A binder at this site has to cover nonpolar side chains on strands and a helix while accommodating the glutamates and arginines among them, which are costly to bury without a partner. The target was a DUF695 domain-containing protein from Sphingomonas, possibly a single domain of it, and the binder was a nanobody. All structures and binding outcomes described here came from computation, and none was measured.

Target sequence: MSDVGPDADGWLFLTSAAGETPIIARVRAQPPSEVEREENPDLVVIRWPFEAEAGAFPGEDLLAEMTAFEEQLFAAMDHDGWGTGVAVITANGAREWRIYTQDFERFQEGLNEALAGAAPYPLEFATFEDPDWTAYTELTRGTA

Starting nanobody: EVQLVESGGGLVQAGGSLRLSCVASGIRSPLYVMAWYRQPPGNERDWVATIISVNTDYADSVKGRFTVSRDNAKNTLYLQMNSLEPEDTATYYCWDFLFLIWGQGTLVTVSS

The predicted pose of the binder on its target:
Amino acid sequence: MSDVGPDADGWLFLTSAAGETPIIARVRAQPPSEVEREENPDLVVIRWPFEAEAGAFPGEDLLAEMTAFEEQLFAAMDHDGWGTGVAVITANGAREWRIYTQDFERFQEGLNEALAGAAPYPLEFATFEDPDWTAYTELTRGTA
Amino acid sequence: EVQLVESGGGLVQAGGSLRLSCVASGIRSPLYVMAWYRQPPGNERDWVATIISVNTDYADSVKGRFTVSRDNAKNTLYLQMNSLEPEDTATYYCWDFLFLIWGQGTLVTVSS
């Protein structure tokens, strides 16, 4: 079963494992209202693959790059309202940012504007229809 | 409710083959990152294989003998296991990284 760490700034810190594969996650603590779910039915997973060092966590320099990206991403979403972050997960040689959004086209436009002029990050994207926010509630199962 | 159900396990002689299936239900979207793990009797769950999009990765002990694949139209993950050895005896579990859930497992027994 996953361990739930102390709440920090509205996030739950979870440490878990899939067999021998460690999973380190930050997950939004406050569940969505019905209105928030209805307005944000699409899930975007931004994935940044990396070559894991011992302990399956990014090295210091890479972590600094990921932190800079994350700060740009979250600041833009907060200011312009095209997405809301619900989880940051490190596992399987990748870090993922999971975001619910009204629609993928607005998300893509917002992200492209936010990252204009920044160095290209090695990002992969996956999109899912998840109007019930099932992917989020499964992450928080047993924590409330 | 999202569920993963493995099937295809059984008893097989060394050198034989089996194909395992993992069906995901309660999912409205295509499969994301999926993996196979196995738990030998009395041991921890060991990683076997992962599939991300079209890319696959395997534990050294199964490389060249096992192949992971998926059929997004059927929400099904497969593990083709060839040249089975007694050391492959284990309960095989599928794992979904979007929902962070396990299936119930399917037992594979490889006799010498």

Residues were numbered sequentially along each chain, not by an antibody scheme. Substitutions always refer to the nanobody, and each round was built on and compared with the best design so far.

Round 1 made R28M/L98K. In CDR1, Arg28 lay against target Pro131 and formed a salt bridge with Asp132. In CDR3, Leu98 touched target Phe128 and Ala135, and its backbone hydrogen-bonded to target Arg98. The variant was a much poorer predicted binder, with no reliable docked position. Losing a salt bridge and placing a charge among nonpolar neighbours could both have contributed.

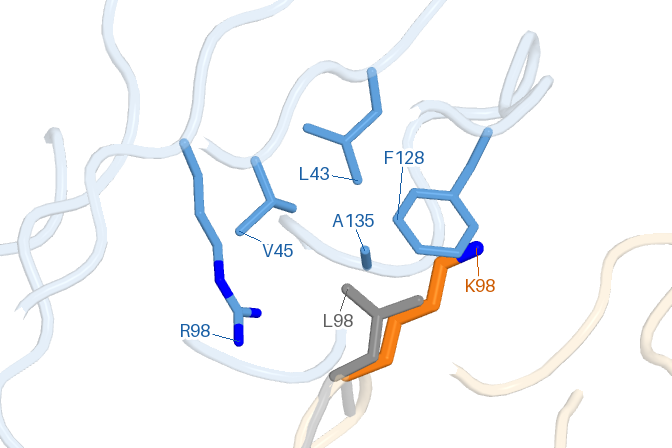
L98K overlaid on the earlier pose near target Arg98, Phe128 and Ala135, with the old side chain gray, the new one orange and target residues blue. In every panel, a dashed line is a polar contact in that particular model; some don't hold up in repeat predictions, and the text doesn't count them.

Round 2 tested P30V/F97I. Pro30 only grazed target Phe128, while Phe97 rested on target Asn92 and made a backbone hydrogen bond to target Arg98. This gave a far poorer predicted binder that could not be placed with confidence. A β-branched isoleucine may have fitted badly where a flat ring had been, though the valine's share was unknown.

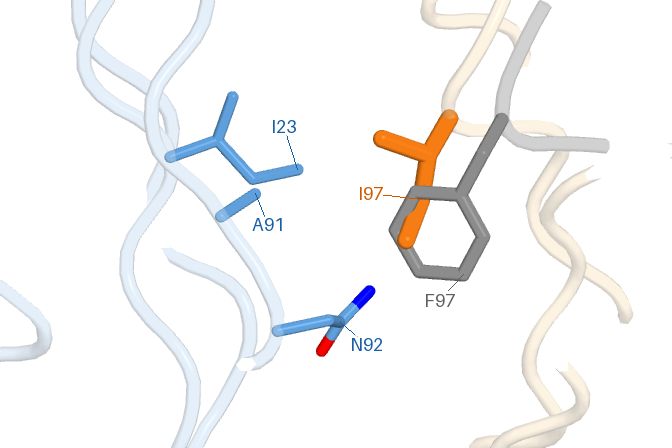
F97I beside target Ile23, Ala91 and Asn92.

In round 3, I52L/F99Y changed CDR2's Ile52, which contacted target Arg47, and Phe99, which lay along the target helix at Thr134, Ala135 and Glu138. The result was a much poorer predicted binder without a dependable pose. Both substitutions were conservative, and the old contacts offered no clear explanation.

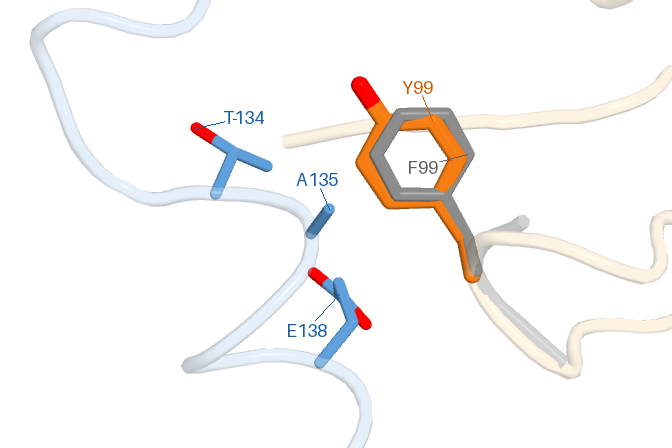
F99Y overlaid on the earlier pose, with target Thr134, Ala135 and Glu138.

Round 4 combined V33E/F99Y. Val33 in CDR1 just reached target Asn92, and Phe99 sat on the helix as before. The pair made a better predicted binder and became the best design so far. Glu33 hydrogen-bonded to target Asn92, and Tyr99 kept the same helix contacts. The new polar bond may have helped, even though Glu33 approached the like-charged target Glu96 and the nanobody's Tyr32 lost contact with target Val45 and Glu96. Tyrosine's acceptability here cast suspicion on I52L in round 3.

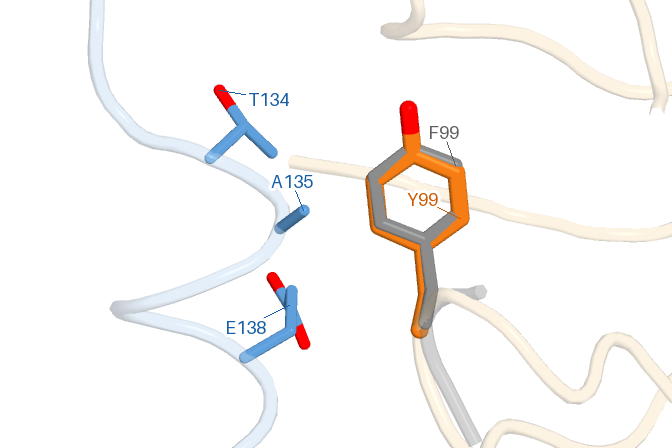
F99Y against target Thr134, Ala135 and Glu138.

Round 5 introduced I52L/L98I. Ile52 now only brushed target Arg47 and Asn92, while Leu98 touched target Ala135 and kept its backbone bond to target Arg98. A far poorer predicted binder resulted, with no credible pose. Both swaps merely moved a side-chain branch, suggesting that shape mattered at one or both positions.

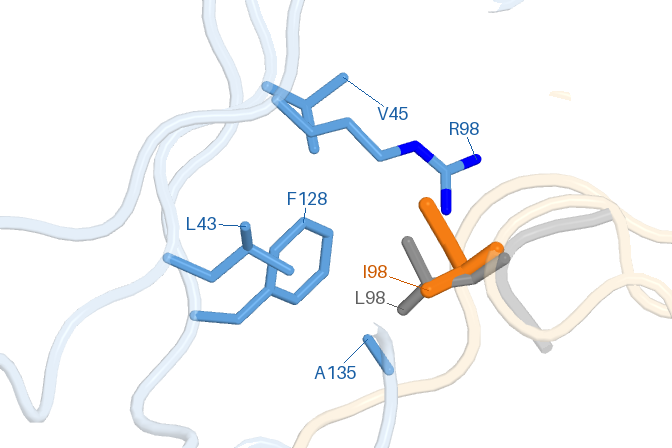
L98I among target Leu43, Val45, Arg98, Phe128 and Ala135.

Round 6 made S29T/I52T/F97D/Y99D. Ser29 touched target Phe128, and Ile52 made its light contacts. Phe97 lay on target Thr21 and Asn92, and Tyr99 on the helix. This was a much poorer predicted binder, and its placement was uncertain. Replacing two rings with aspartates probably removed packing and brought negative charge near target Glu96 and Glu138, but no single substitution could be blamed.

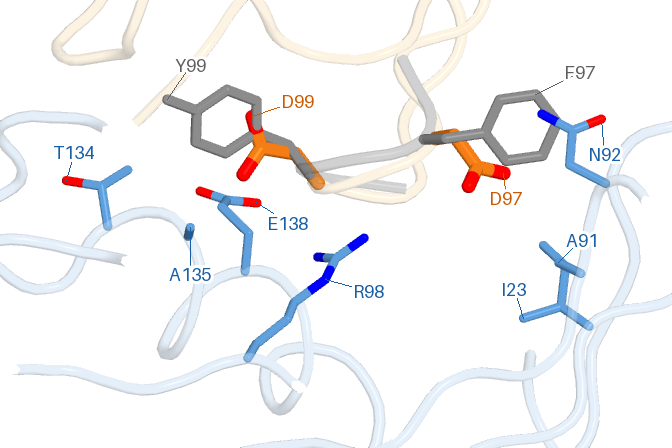
F97D and Y99D overlaid on the earlier pose, near target Asn92, Arg98, Thr134 and Glu138.

For round 7, S29A/L100K replaced Ser29, next to target Phe128, and CDR3's Leu100, which nestled against target Ile23 and Leu139. The variant emerged as a far poorer predicted binder with no settled pose. Lysine's charge was a plausible cause, since those aliphatic neighbours could not compensate for stripping it of water.

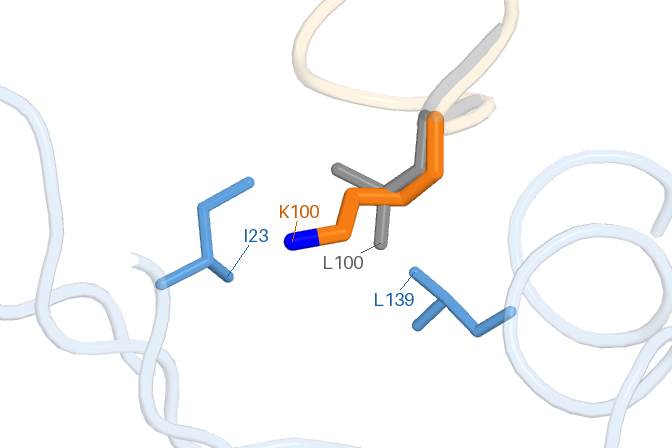
L100K overlaid on the earlier pose, with target Ile23 and Leu139.

Round 8 tried Y32D/I52N/L98N/L100I. Tyr32 covered target Ala126 and Phe128, Ile52 skimmed target Arg47 and Asn92, Leu98 met target Ala135, and Leu100 met target Ile23 and Leu139. Together they produced a much poorer predicted binder, lacking a trustworthy pose. Three largely nonpolar side chains had become small and polar, which likely left too little hydrophobic contact.

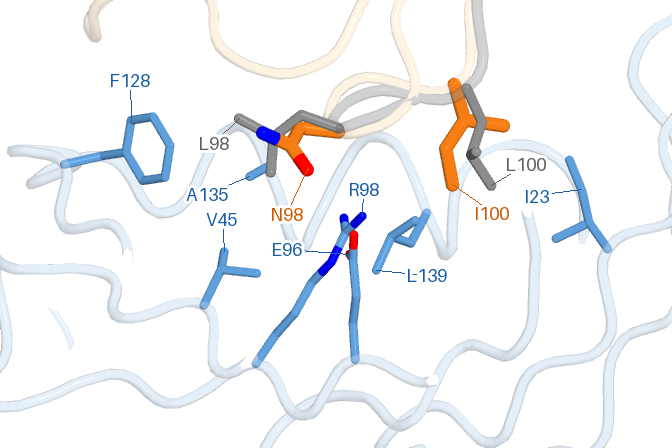
L100I and L98N overlaid on the earlier pose, among target Ile23, Arg98, Phe128, Ala135 and Leu139.

Round 9 brought in E33N/F97M/L98R/Y99R. Glu33 hydrogen-bonded to target Asn92, Phe97 touched target Thr21 and Asn92, and Leu98 and Tyr99 leaned on the helix. The design was a far poorer predicted binder and could not be docked reliably. Two arginines near target Arg98 may have added repulsion to the loss of nonpolar packing.

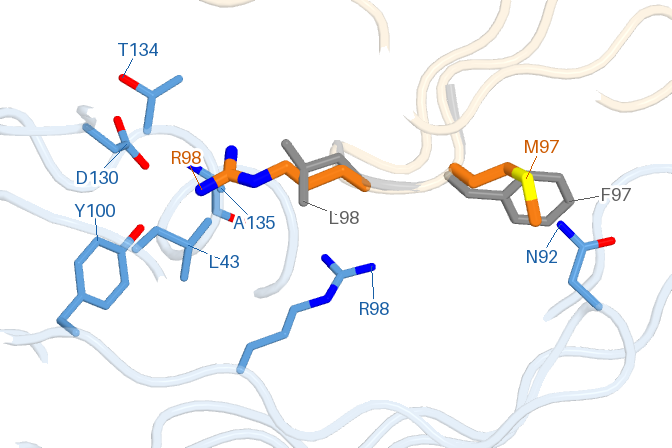
L98R and F97M overlaid on the earlier pose, near target Asn92, Arg98 and Ala135.

In round 10, S29N/P30E altered two CDR1 residues at target Phe128, which Ser29 contacted firmly and Pro30 only lightly. This yielded a better predicted binder, and both substitutions were carried forward. Asn29 kept the Phe128 contact, reached target Glu129 and hydrogen-bonded to its backbone, while Glu30 stayed at the margin. The longer reach of the amide was the likeliest benefit, although removing proline could also have changed the loop.

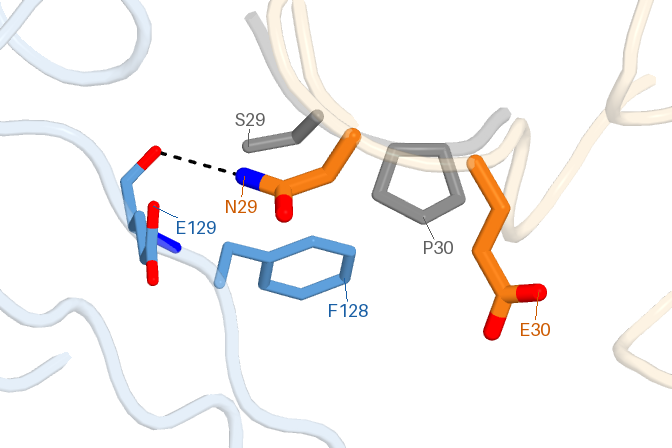
S29N and P30E beside target Phe128 and Glu129.

Round 11 tested Y32F/I52L/Y99L/L100Q. Tyr32 lay over target Ala126 and Phe128, Ile52 was close to target Arg47 and Asn92, Tyr99 rested on the helix, and Leu100 touched target Leu139. Out came a much poorer predicted binder, with no convincing pose. I52L had been in poorer variants twice before, but losing the ring at 99 or adding polarity at 100 could equally have been responsible.

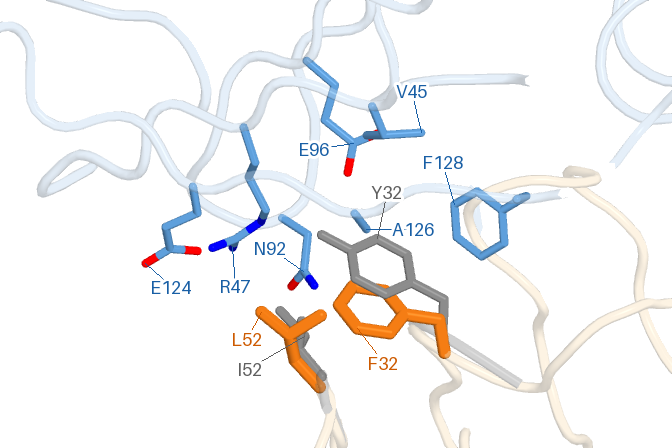
Y32F and I52L overlaid on the earlier pose, with target Arg47, Asn92, Ala126 and Phe128.

Round 12 paired Y32F/F97L, changing the ring over target Ala126 and Phe128 and the ring against target Thr21 and Asn92. The variant was a poorer predicted binder. Phe32 preserved the tyrosine's contacts, but Leu97 retained only the backbone bond to target Arg98. The nanobody's Glu33 traded its bond to target Asn92 for salt bridges with target Arg47 and Arg98, and framework Trp47 lost its backbone bond to target Glu20. The added salt bridges apparently did not make up for the losses.

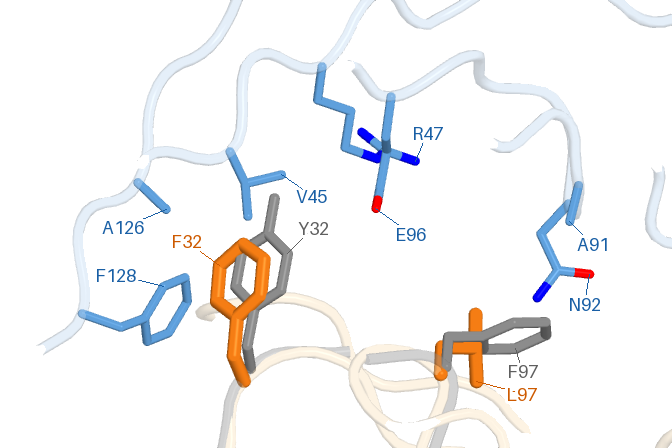
Y32F and F97L among target Ala91, Asn92, Glu96, Ala126 and Phe128.

Round 13 made S53G/D57N/F97H/L100M. Ser53 and Asp57 in CDR2 had no lasting target contact, Phe97 touched target Thr21 and Asn92, and Leu100 touched target Leu139. A better predicted binder resulted and became the best design so far. His97 gave up the phenylalanine's packing but hydrogen-bonded to target Glu96 and kept the backbone bond to target Arg98. Met100 spread across target Met1, Ile23, Ile89 and Leu139. The nanobody's Leu98 regained target Ala135, Glu33 lost its bond to target Asn92, and Gly53 and Asn57 stayed clear. A partner for the carboxylate and fuller hydrophobic packing were plausible causes, though neither was tested alone.

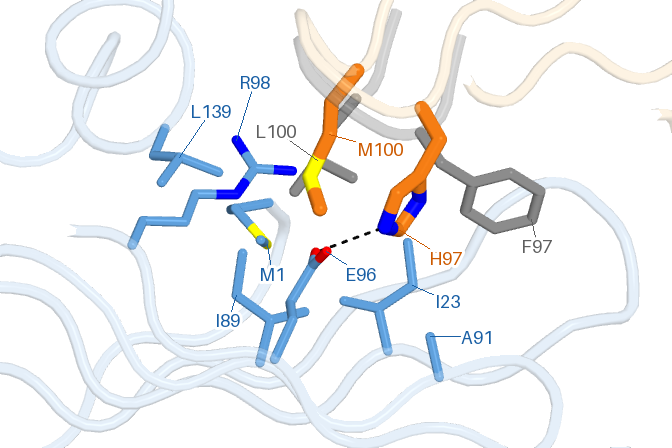
L100M and F97H with target Met1, Ile23, Ile89, Glu96, Arg98 and Leu139.

Round 14 introduced R28K/E33G. Arg28 rested on target Pro131, and Glu33 made only glancing contact with target Arg47 and Asn92. This proved a much poorer predicted binder. Lys28 formed a salt bridge with target Asp132, Gly33 made no steady contact, and the nanobody's Tyr32 regained a hydrogen bond to target Glu96. However, framework Tyr37 lost its hydrogen bonds to target Ala18 and Thr21, and framework Arg45 lost its backbone bond to target Glu20. The nanobody may have shifted, weakening that side of the interface.

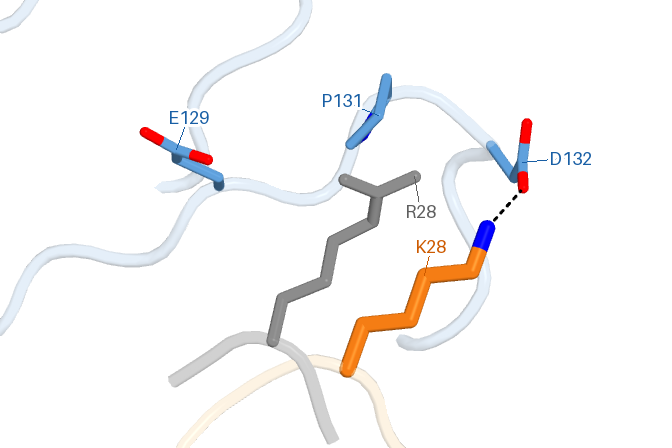
R28K near target Glu129, Pro131 and Asp132.

In round 15, Y32K/E33Y replaced Tyr32, on target Ala126 and Phe128, and Glu33, at the edge of target Arg47 and Asn92. The outcome was a far poorer predicted binder whose position was unresolved. Lysine probably suited the nonpolar patch badly, and a bulky ring at 33 may have crowded the interface.

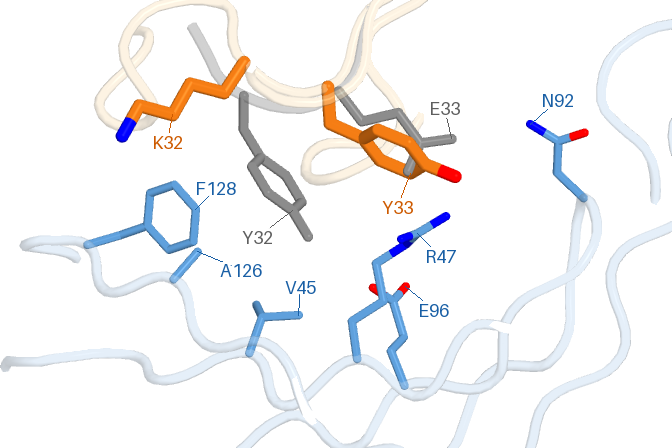
Y32K and E33Y overlaid on the earlier pose, with target Arg47, Asn92, Glu96, Ala126 and Phe128.

Round 16 tried Y32R/L98W. Both old residues touched target Phe128, with Tyr32 also on target Ala126 and Leu98 on target Ala135. The pair gave a much poorer predicted binder and no dependable pose. Arginine put a charge on the nonpolar patch, and tryptophan may have been too large for the leucine's space.

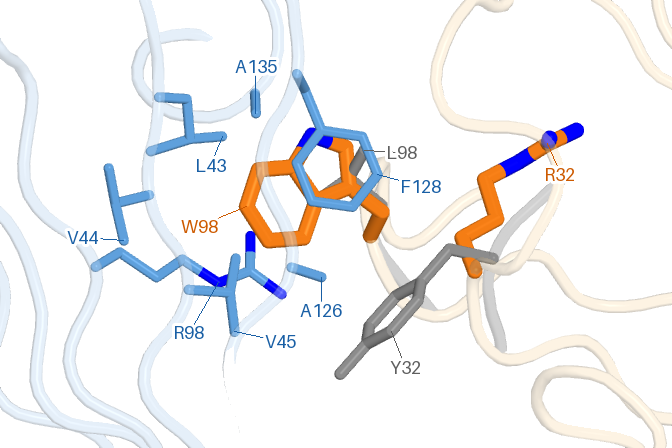
L98W and Y32R overlaid on the earlier pose, among target Val45, Arg98, Ala126, Phe128 and Ala135.

Round 17 changed the same two residues flanking target Phe128 with Y32W/L98V. It produced a far poorer predicted binder. Trp32 touched the same target residues as tyrosine. Val98 kept target Phe128 and the backbone bond to target Arg98 but no longer reached target Ala135, and the nanobody's Met100 lost target Met1. The shorter valine may have loosened CDR3, though these modest losses did not fully explain so large a drop.

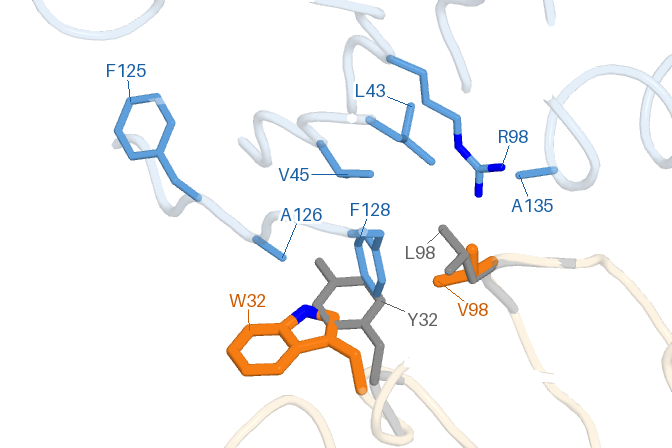
L98V and Y32W among target Val45, Arg98, Ala126, Phe128 and Ala135.

The best design overall came from round 13 and carried S29N/P30E/V33E/S53G/D57N/F97H/F99Y/L100M. It was a far better predicted binder than the start, with moderate confidence in the modelled interface.

Final nanobody: EVQLVESGGGLVQAGGSLRLSCVASGIRNELYEMAWYRQPPGNERDWVATIIGVNTNYADSVKGRFTVSRDNAKNTLYLQMNSLEPEDTATYYCWDHLYMIWGQGTLVTVSS

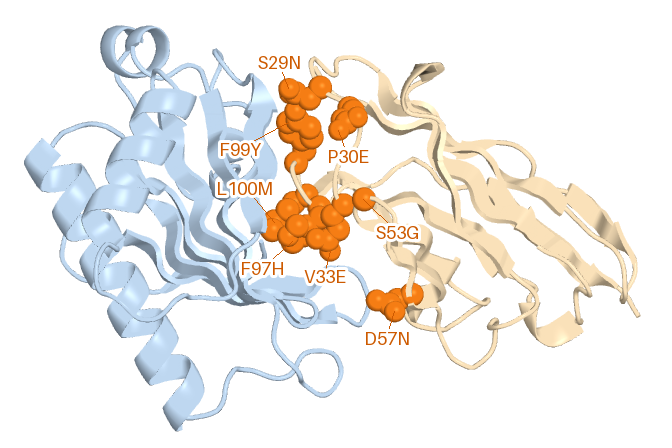
The final complex, with the target pale blue, the nanobody pale orange and side chains that differ from the start as orange spheres.

The predictions favored a CDR3 held to target Arg98 by backbone hydrogen bonds from positions 97 and 98, with side chains matched closely to their surroundings. These were a hydrogen-bonding ring at 97 for target Glu96, leucine at 98 between target Phe128 and Ala135, an aromatic ring at 99 on the helix, and a flexible nonpolar chain at 100 reaching target Ile23, Ile89 and Leu139. In CDR1 they favored Arg28 on target Pro131, an amide at 29 for the backbone of target Glu129, tyrosine at 32 over target Ala126 and Phe128, and glutamate at 33. The nanobody's Tyr37, Arg45, Trp47, Trp95 and Trp102, never varied, held the target stretch from Ala18 to Ile23.

The predictions disfavored charged side chains at 32 and 97 through 100, as well as new salt bridges that came with lost framework hydrogen bonds. Every variant that replaced Tyr32, Ile52 or Leu98 was a poorer predicted binder, even with a conservative swap. Because substitutions always came in groups, each of these preferences remained an inference.